Engineer: The target is HypA, a hydrogenase maturation factor from Methanosarcinales, and the binder is an 80-residue minibinder.

The target sequence, which may be one domain of the protein, is: MVHEISIAAALVDAAIRTAEEEKPRKISKIHIEIGELTDLNPDQLRHIFKTTTKNTVIADAELVINTIKPAIECEECGYEGEVNLVEDFHFNAPQITCPTCKSTDVTITAGNECKLYRITIQKPK

The starting design is: QKLSPSELFYQQVGRKVGIIPVNDDELEIEIELTDLSEFLKVDSEEDKELLKVRIEKSKKRKNLYIFYKRLYKFFIDYLQ

A model of the two together, with the target as the first chain:
């Protein structure tokens, strides 16, 4: 929850400040990428957005959320690509391992994204 | 010297790389990928102070002022 609040703050501020030079009637879409490793909840983010933006230029904007799967580069065997999180439901954190050689010596190359890349606006009349 | 909360927010505003007409009524604003992940590292006391500063600095920007006030209330209600 605290992270979703902070992201909502940054998102709305960035969207309005980026769009304001164009003097928009409304901001209609906000496009973001969220990596699965961030543990951000898209439904909570949408809820905060909806409740806090009422009667503003951004109130009716659609949050277009593109979710990014984890990806790695294996330092042992050189595998590069997506991975599925190991669903070990013990109290331990999920491990990310190379799907080819099972090494834990991997570098995460995707899955931690939290990025704003596009805004759609309605032009001034 | 450490950046103020306002300066951190300005660092998060993305650079526009293009404005593309979608139709007669809409524009798409393409942004160099603005990385928001630094906000995942902020603790609740920094978030609280940031929201207070944003409320005060947004008084001239009606849409942001309304938004930040509501977000601050949401945040305080969450902590209770």
């Amino acid at each position: 929850m605290v992270h979703e609040i902070s992201i909502a703050a940054a998102l709305v501020d960035a969207a309005i400040r980026t769009a304001e030079e164009e003097k928009p009637r409304k901001i209609s879409k906000i496009h973001i990428e969220i990596g699965e490793l961030t543990d951000l909840n898209p439904d909570q983010l949408r809820h905060i957005f909806k409740t806090t933006t009422k009667n503003t230029v951004i109130a009716d904007a659609e949050l277009v959320i593109n979710t990014i799967k984890p990806a790695i580069e294996c330092e042992e065997c050189g595998y590069e690509g997506e991975v599925n999180l190991v669903e070990d439901f013990h109290f331990n954190a999920p491990q990310i391992t190379c799907p080819t050689c099972k090494s834990t010596d991997v570098t995460i190359t995707a899955g931690n994204e939290c990025k704003l890349y596009r805004i759609t606006i309605q032009k001034p009349k | 010297q450490k950046l103020s909360p306002s300066e951190l927010f300005y660092q998060q505003v993305g650079r526009k790389v293009g404005i593309i007409p979608v139709n007669d009524d809409e524009l798409e604003i393409e942004i160099e990928l603005t990385d928001l992940s630094e906000f995942l590292k902020v603790d609740s006391e920094e978030d609280k102070e940031l929201l207070k500063v944003r409320i005060e600095k947004s008084k001239k920007r009606k849409n942001l002022y309304i938004f930040y006030k509501r977000l601050y209330k949401f945040f305080i209600d969450y902590l209770q």

Where does the binder sit?

Analyst: It covers a helical face of HypA and the edge of a sheet. The binder's second strand and flanking loops pair with the target's backbone from C114 to K123, while its fourth helix lies along target residues including I5, A9, V12 and T52. These structures and every outcome are computed predictions, with no binding measurements behind them.

Engineer: The first step is G14Y, in a binder loop where the glycine only grazes the target's T18. What happens?

Analyst: Predicted affinity decreases sharply from the starting design. The binder cannot be placed reliably, so the tyrosine's contacts are unknown. The loop may need glycine's flexibility, or may lack room for a ring.

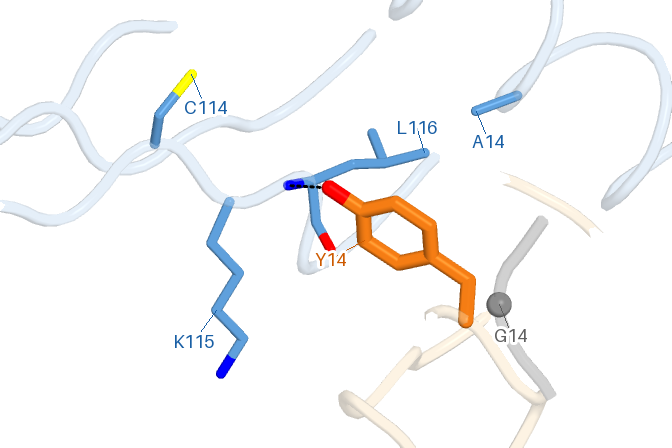
G14Y near target A14, C114, K115 and L116, with the old side chain gray, the new one orange and target residues blue. In every panel, a dashed line is a polar contact in that particular model; only those that persist from model to model count as bonds in the text.

Engineer: What about N63L, in the fourth helix? The asparagine touches target T56 and V57 and hydrogen-bonds to the V57 backbone.

Analyst: It is predicted to diminish binding greatly, and no dependable arrangement of the complex emerges. Leucine is similar in size, but its side chain cannot make that hydrogen bond, which may anchor this end of the helix.

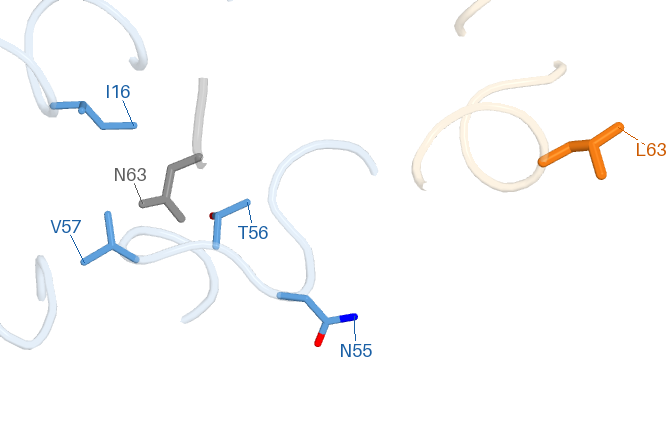
N63L overlaid on the earlier design's pose, beside target I16, N55, T56 and V57.

Engineer: The next step combines T34V, L40F and N63K. Binder T34, in a loop, pairs backbones with target L116. Binder L40, in the second helix, touches target H3, I7, T38 and L40, and binder N63 has its bond to V57.

Analyst: This variant is predicted to bind far more weakly, with its placement uncertain. Losing the asparagine is a plausible cause, given N63L, but the three mutations cannot be separated.

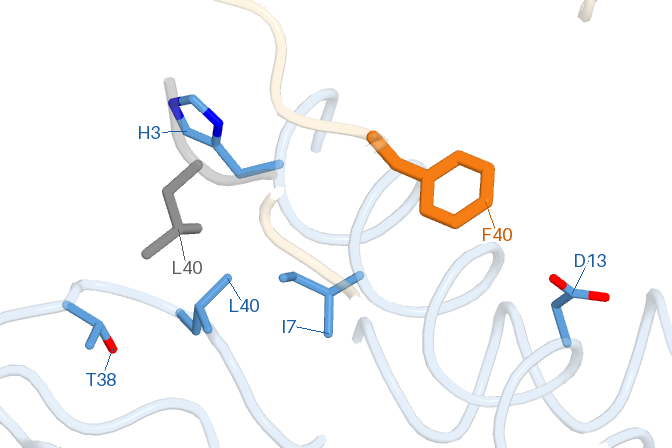
L40F overlaid on the earlier design's pose, among target H3, I7, D13, T38 and L40.

Engineer: In the third helix, R54 forms a salt bridge with target D13 but also lies near the positive target R17. How does R54N fare?

Analyst: It is expected to reduce affinity severely, and there is no trustworthy structure to inspect. The salt bridge probably matters more than any relief from the neighboring positive charge.

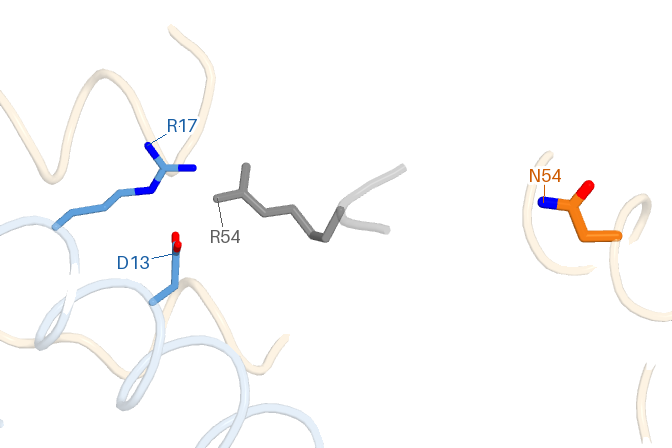
R54N overlaid on the earlier design's pose, with target D13 and R17.

Engineer: And F67N? That fourth-helix phenylalanine rests against target A9, V12, T52 and T53.

Analyst: Predicted affinity decreases steeply, so the starting design remains the best design so far. The new contacts are unresolved, but a small polar side chain would likely leave this largely nonpolar patch unfilled.

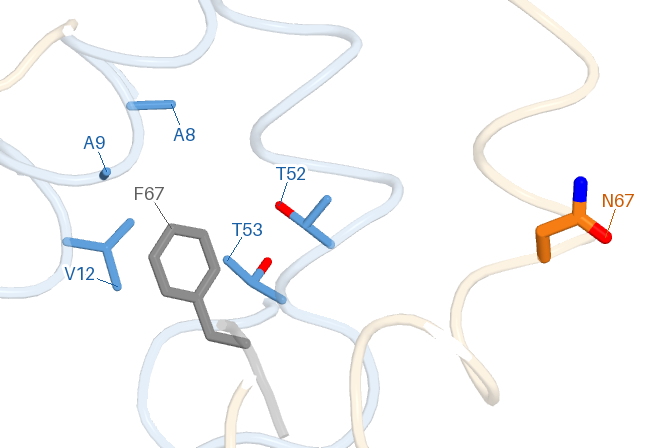
F67N overlaid on the earlier design's pose, facing target A8, A9, V12, T52 and T53.

Engineer: Next is T34I alone. The threonine meets the target through its backbone hydrogen bond with L116.

Analyst: This is predicted to boost binding and becomes the best design so far. Isoleucine keeps the bond and adds side-chain contact with L116, suggesting that a branched nonpolar residue suits this spot. Elsewhere, binder L36 reaches target A10, and binder R54 is no longer close to target R17.

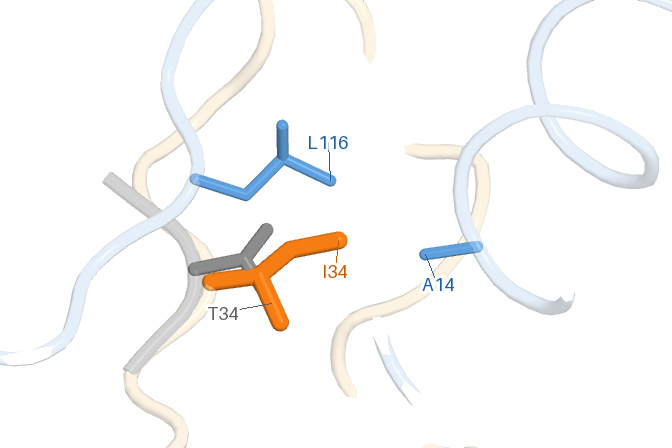
T34I with target A14 and L116.

Engineer: With I34 carried forward, what does F74H do? The phenylalanine, in the fourth helix, contacts target I5, H47, I48 and T52.

Analyst: The variant is predicted to bind more weakly and is dropped. Histidine still touches T52 and hydrogen-bonds to target T51, but loses I5, H47 and I48, while binder L36 loses target A10. The polar bond apparently cannot repay the lost hydrophobic packing.

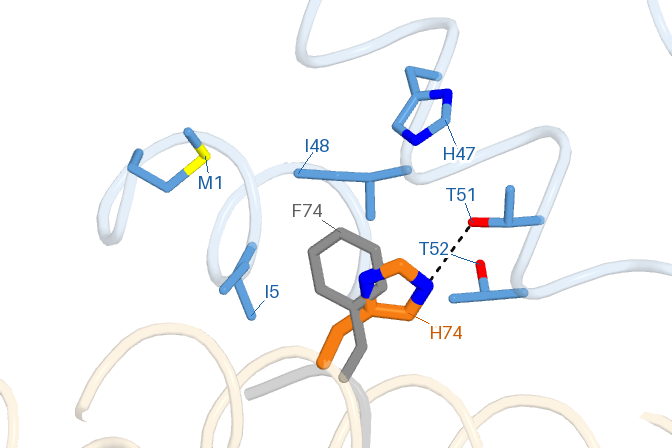
F74H among target M1, I5, H47, I48, T51 and T52.

Engineer: How about L33I, where the loop leucine lies against target K115 and Y117?

Analyst: Predicted affinity is about the same, so leucine stays. Isoleucine touches only K115, which suggests that this side chain's contact with Y117 contributes little.

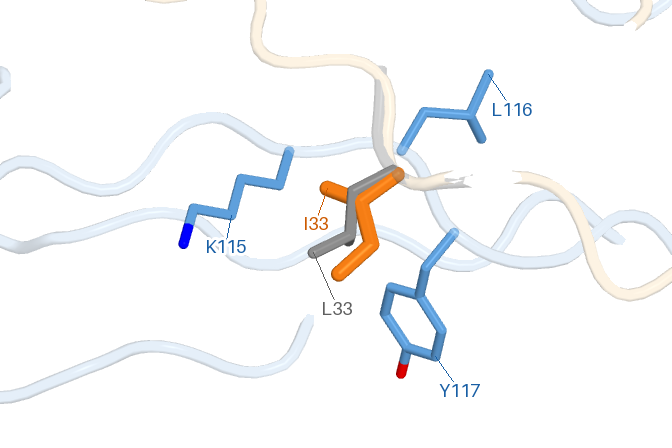
L33I beside target K115, L116 and Y117.

Engineer: In the third helix, D47 hydrogen-bonds to target S6. What follows from D47L?

Analyst: It is expected to enhance affinity, and joins I34 in the best design so far. Leucine settles against target I5 and S6, and covering the nonpolar I5 probably suits this surface better than holding a charge beside it.

Other contacts shift too. The backbones of binder F9 and F39 gain hydrogen bonds to target R17 and S6, respectively, and binder R54 is near R17 again. Binder F9, Y10 and L36 lose their respective contacts with target A10, D13 and I7, so the benefit may not be purely local.

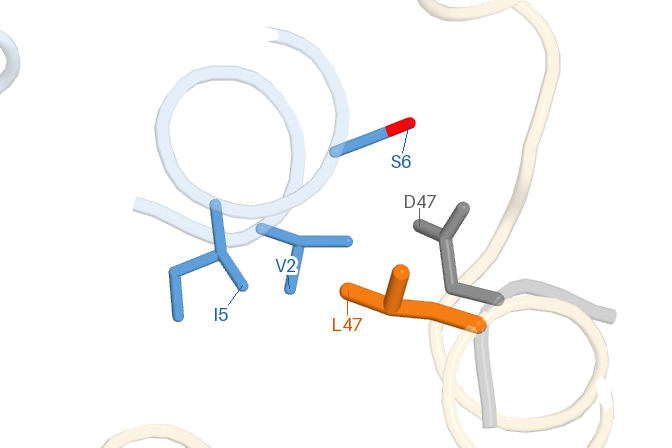
D47L with target V2, I5 and S6.

Engineer: F9, in the first helix, now touches target A9 and D13, besides its backbone bond to R17. What about F9I?

Analyst: Predicted binding is essentially unchanged, and F9 stays. Isoleucine keeps D13 and the backbone bond but loses A9. Binder V13 and L64 also lose target R17, and binder L40 no longer rests against target H3. The ring appears dispensable.

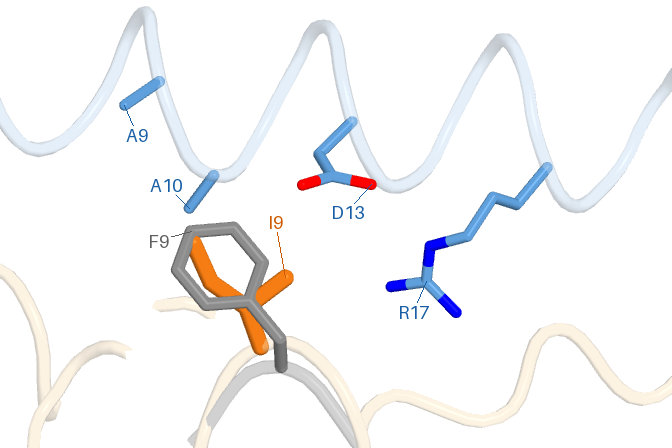
F9I near target A9, A10, D13 and R17.

Engineer: R70Q changes a fourth-helix arginine that leans on target T52 and K54 and hydrogen-bonds to the K54 backbone. What is the effect?

Analyst: Expected affinity holds level, so the mutation is not kept. Glutamine touches T52 and bonds to the backbones of both T52 and K54. Binder F74 gains target T52, while binder V13 and Y68 lose target R17 and A9, respectively. A neutral hydrogen-bond donor seems to serve as well as a charged one.

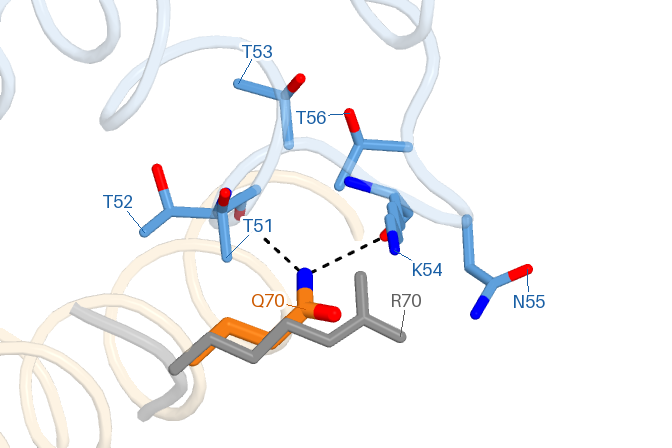
R70Q alongside the target stretch from T51 to T56.

Engineer: Then Y10D, in the first helix. The tyrosine currently has no consistent contact with the target.

Analyst: Predicted affinity hardly moves, and tyrosine stays. Aspartate finds no lasting partner either, although binder F9 regains target A10. The position is probably too peripheral for this change to matter.

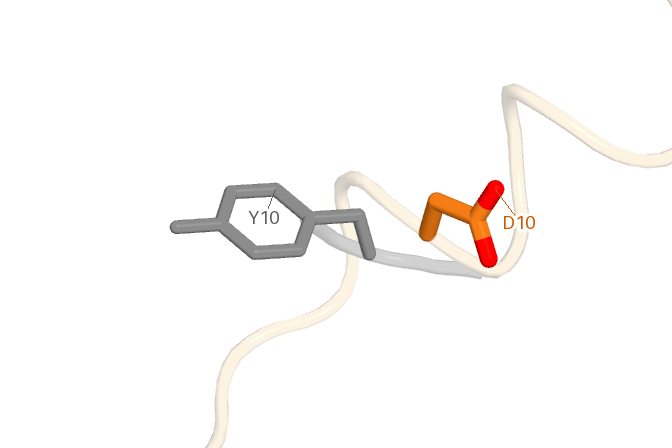
Y10D, with no target residue close enough to be drawn.

Engineer: Binder R61, in a loop, makes a salt bridge with target E20 and sits near target R17. How does R61Y compare?

Analyst: It is predicted to bind about equally well and is not carried forward. Tyrosine makes no persistent target contact, and binder F9 again picks up target A10. Removing an attraction and a repulsion together may roughly cancel out.

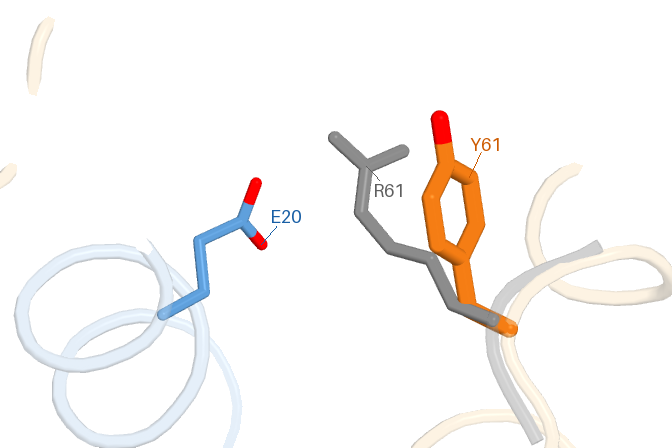
R61Y with target E20.

Engineer: What of I66Q, where the fourth-helix isoleucine touches target T56?

Analyst: Predicted binding is much the same, so I66 remains. Glutamine touches T56 too, suggesting that this contact does not require a hydrophobic side chain.

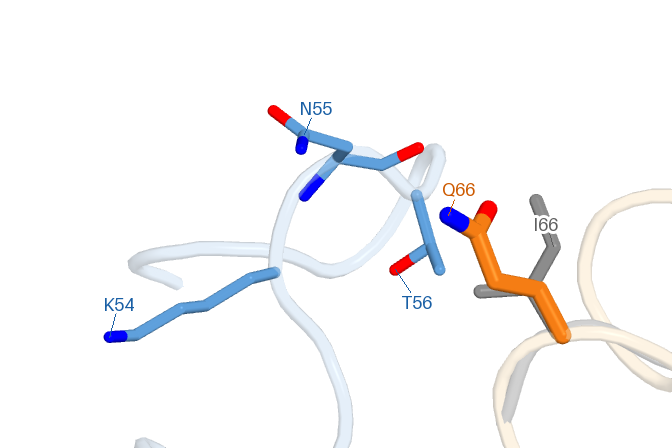
I66Q beside target K54, N55 and T56.

Engineer: The next step combines Y10F, L33P and I34V. Y10 has no stable partner, L33 touches target K115 and Y117, and I34 has both its backbone bond and its side-chain contact with target L116.

Analyst: Predicted affinity increases, and all three enter the best design so far. F10 still has no regular contact, P33 touches K115 and Y117, and V34 keeps only the backbone bond. The binder's G14 backbone gains a hydrogen bond to target T18, while binder I31 loses contact with target T18 and I119.

Proline might stiffen the loop in a useful shape, but the contacts do not clearly explain the gain, and no single mutation can take the credit. Valine's presence here does suggest that it was not the main problem in the earlier triple mutation.

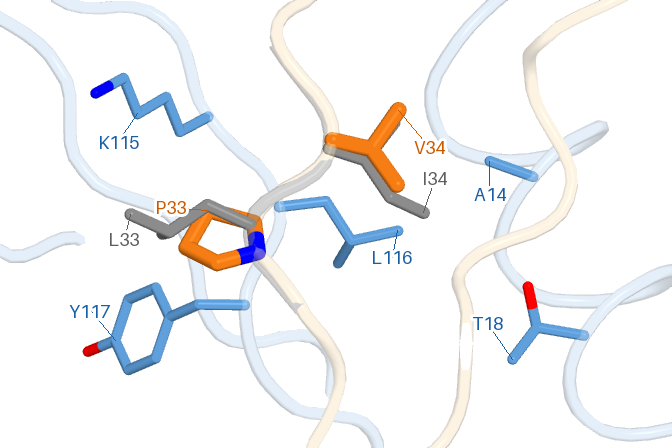
I34V and L33P with target A14, T18, K115, L116 and Y117.

Engineer: On that background, what does Q12I do? The loop glutamine touches target A10.

Analyst: Expected affinity is about level, and glutamine stays. Isoleucine reaches target A14 as well as A10, but the added nonpolar contact apparently brings little.

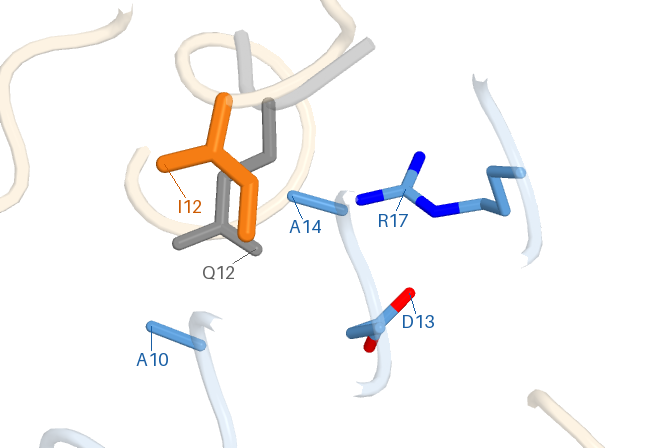
Q12I near target A10, D13, A14 and R17.

Engineer: And F9I, K16R and E28N together? F9 has its contacts with target A9, D13 and R17. K16, in a loop, touches target T18, bonds to its backbone and forms salt bridges with target E21 and E22. E28, in the second strand, touches target R118 and T120, with a salt bridge to R118.

Analyst: Predicted binding shows no real change, so none is kept. I9 retains only D13. R16 keeps both salt bridges and lies against E21, but loses T18. N28 still touches R118 and trades the salt bridge for a hydrogen bond to T120. The mutations may each be mild, or their effects may offset one another.

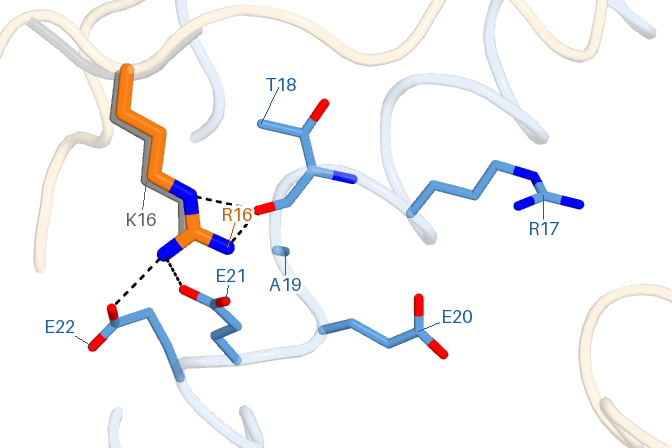
K16R alongside the target stretch from R17 to E22.

Engineer: Which design ranks highest overall?

Analyst: The one carrying Y10F, L33P, T34V and D47L. It is predicted to bind far more tightly than the starting design, and its interface is modelled with confidence.

Its sequence is: QKLSPSELFFQQVGRKVGIIPVNDDELEIEIEPVDLSEFLKVDSEELKELLKVRIEKSKKRKNLYIFYKRLYKFFIDYLQ

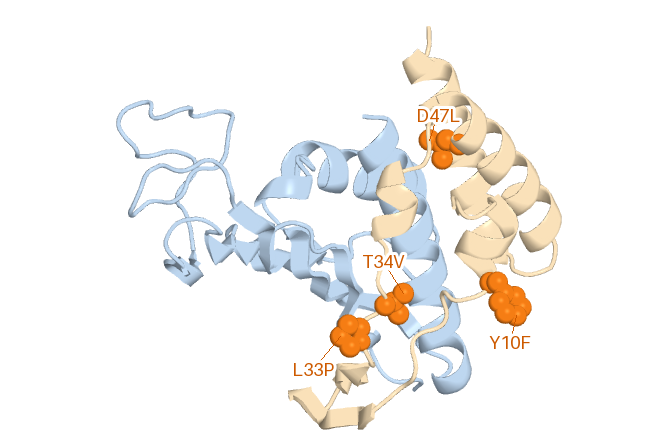
The whole final complex, with the target pale blue, the binder pale orange and the side chains that differ from the start as orange spheres.

Engineer: So what does this target want from a binder?

Analyst: The predictions favor backbone pairing along the target's sheet edge, together with nonpolar coverage of its helices. Binder D25, L27, I29, I31, V34 and L36 supply the pairing. In the loop after the strand, they favor a branched nonpolar residue at 34, either isoleucine or, alongside P33 and F10, valine. Against the helices, they favor phenylalanine at binder positions 67 and 74, and leucine at 47 beside target I5.

They also favor keeping binder N63 for its bond to the target's V57 backbone, R54 for its salt bridge with target D13, and glycine at 14. Binder positions 9, 10, 12, 61, 66 and 70 tolerate the substitutions tried, so a visible contact is not always an important one. The changes to avoid are a bulky ring at 14, polar replacements at 67 or 74, and loss of the specific polar contacts at 54 and 63.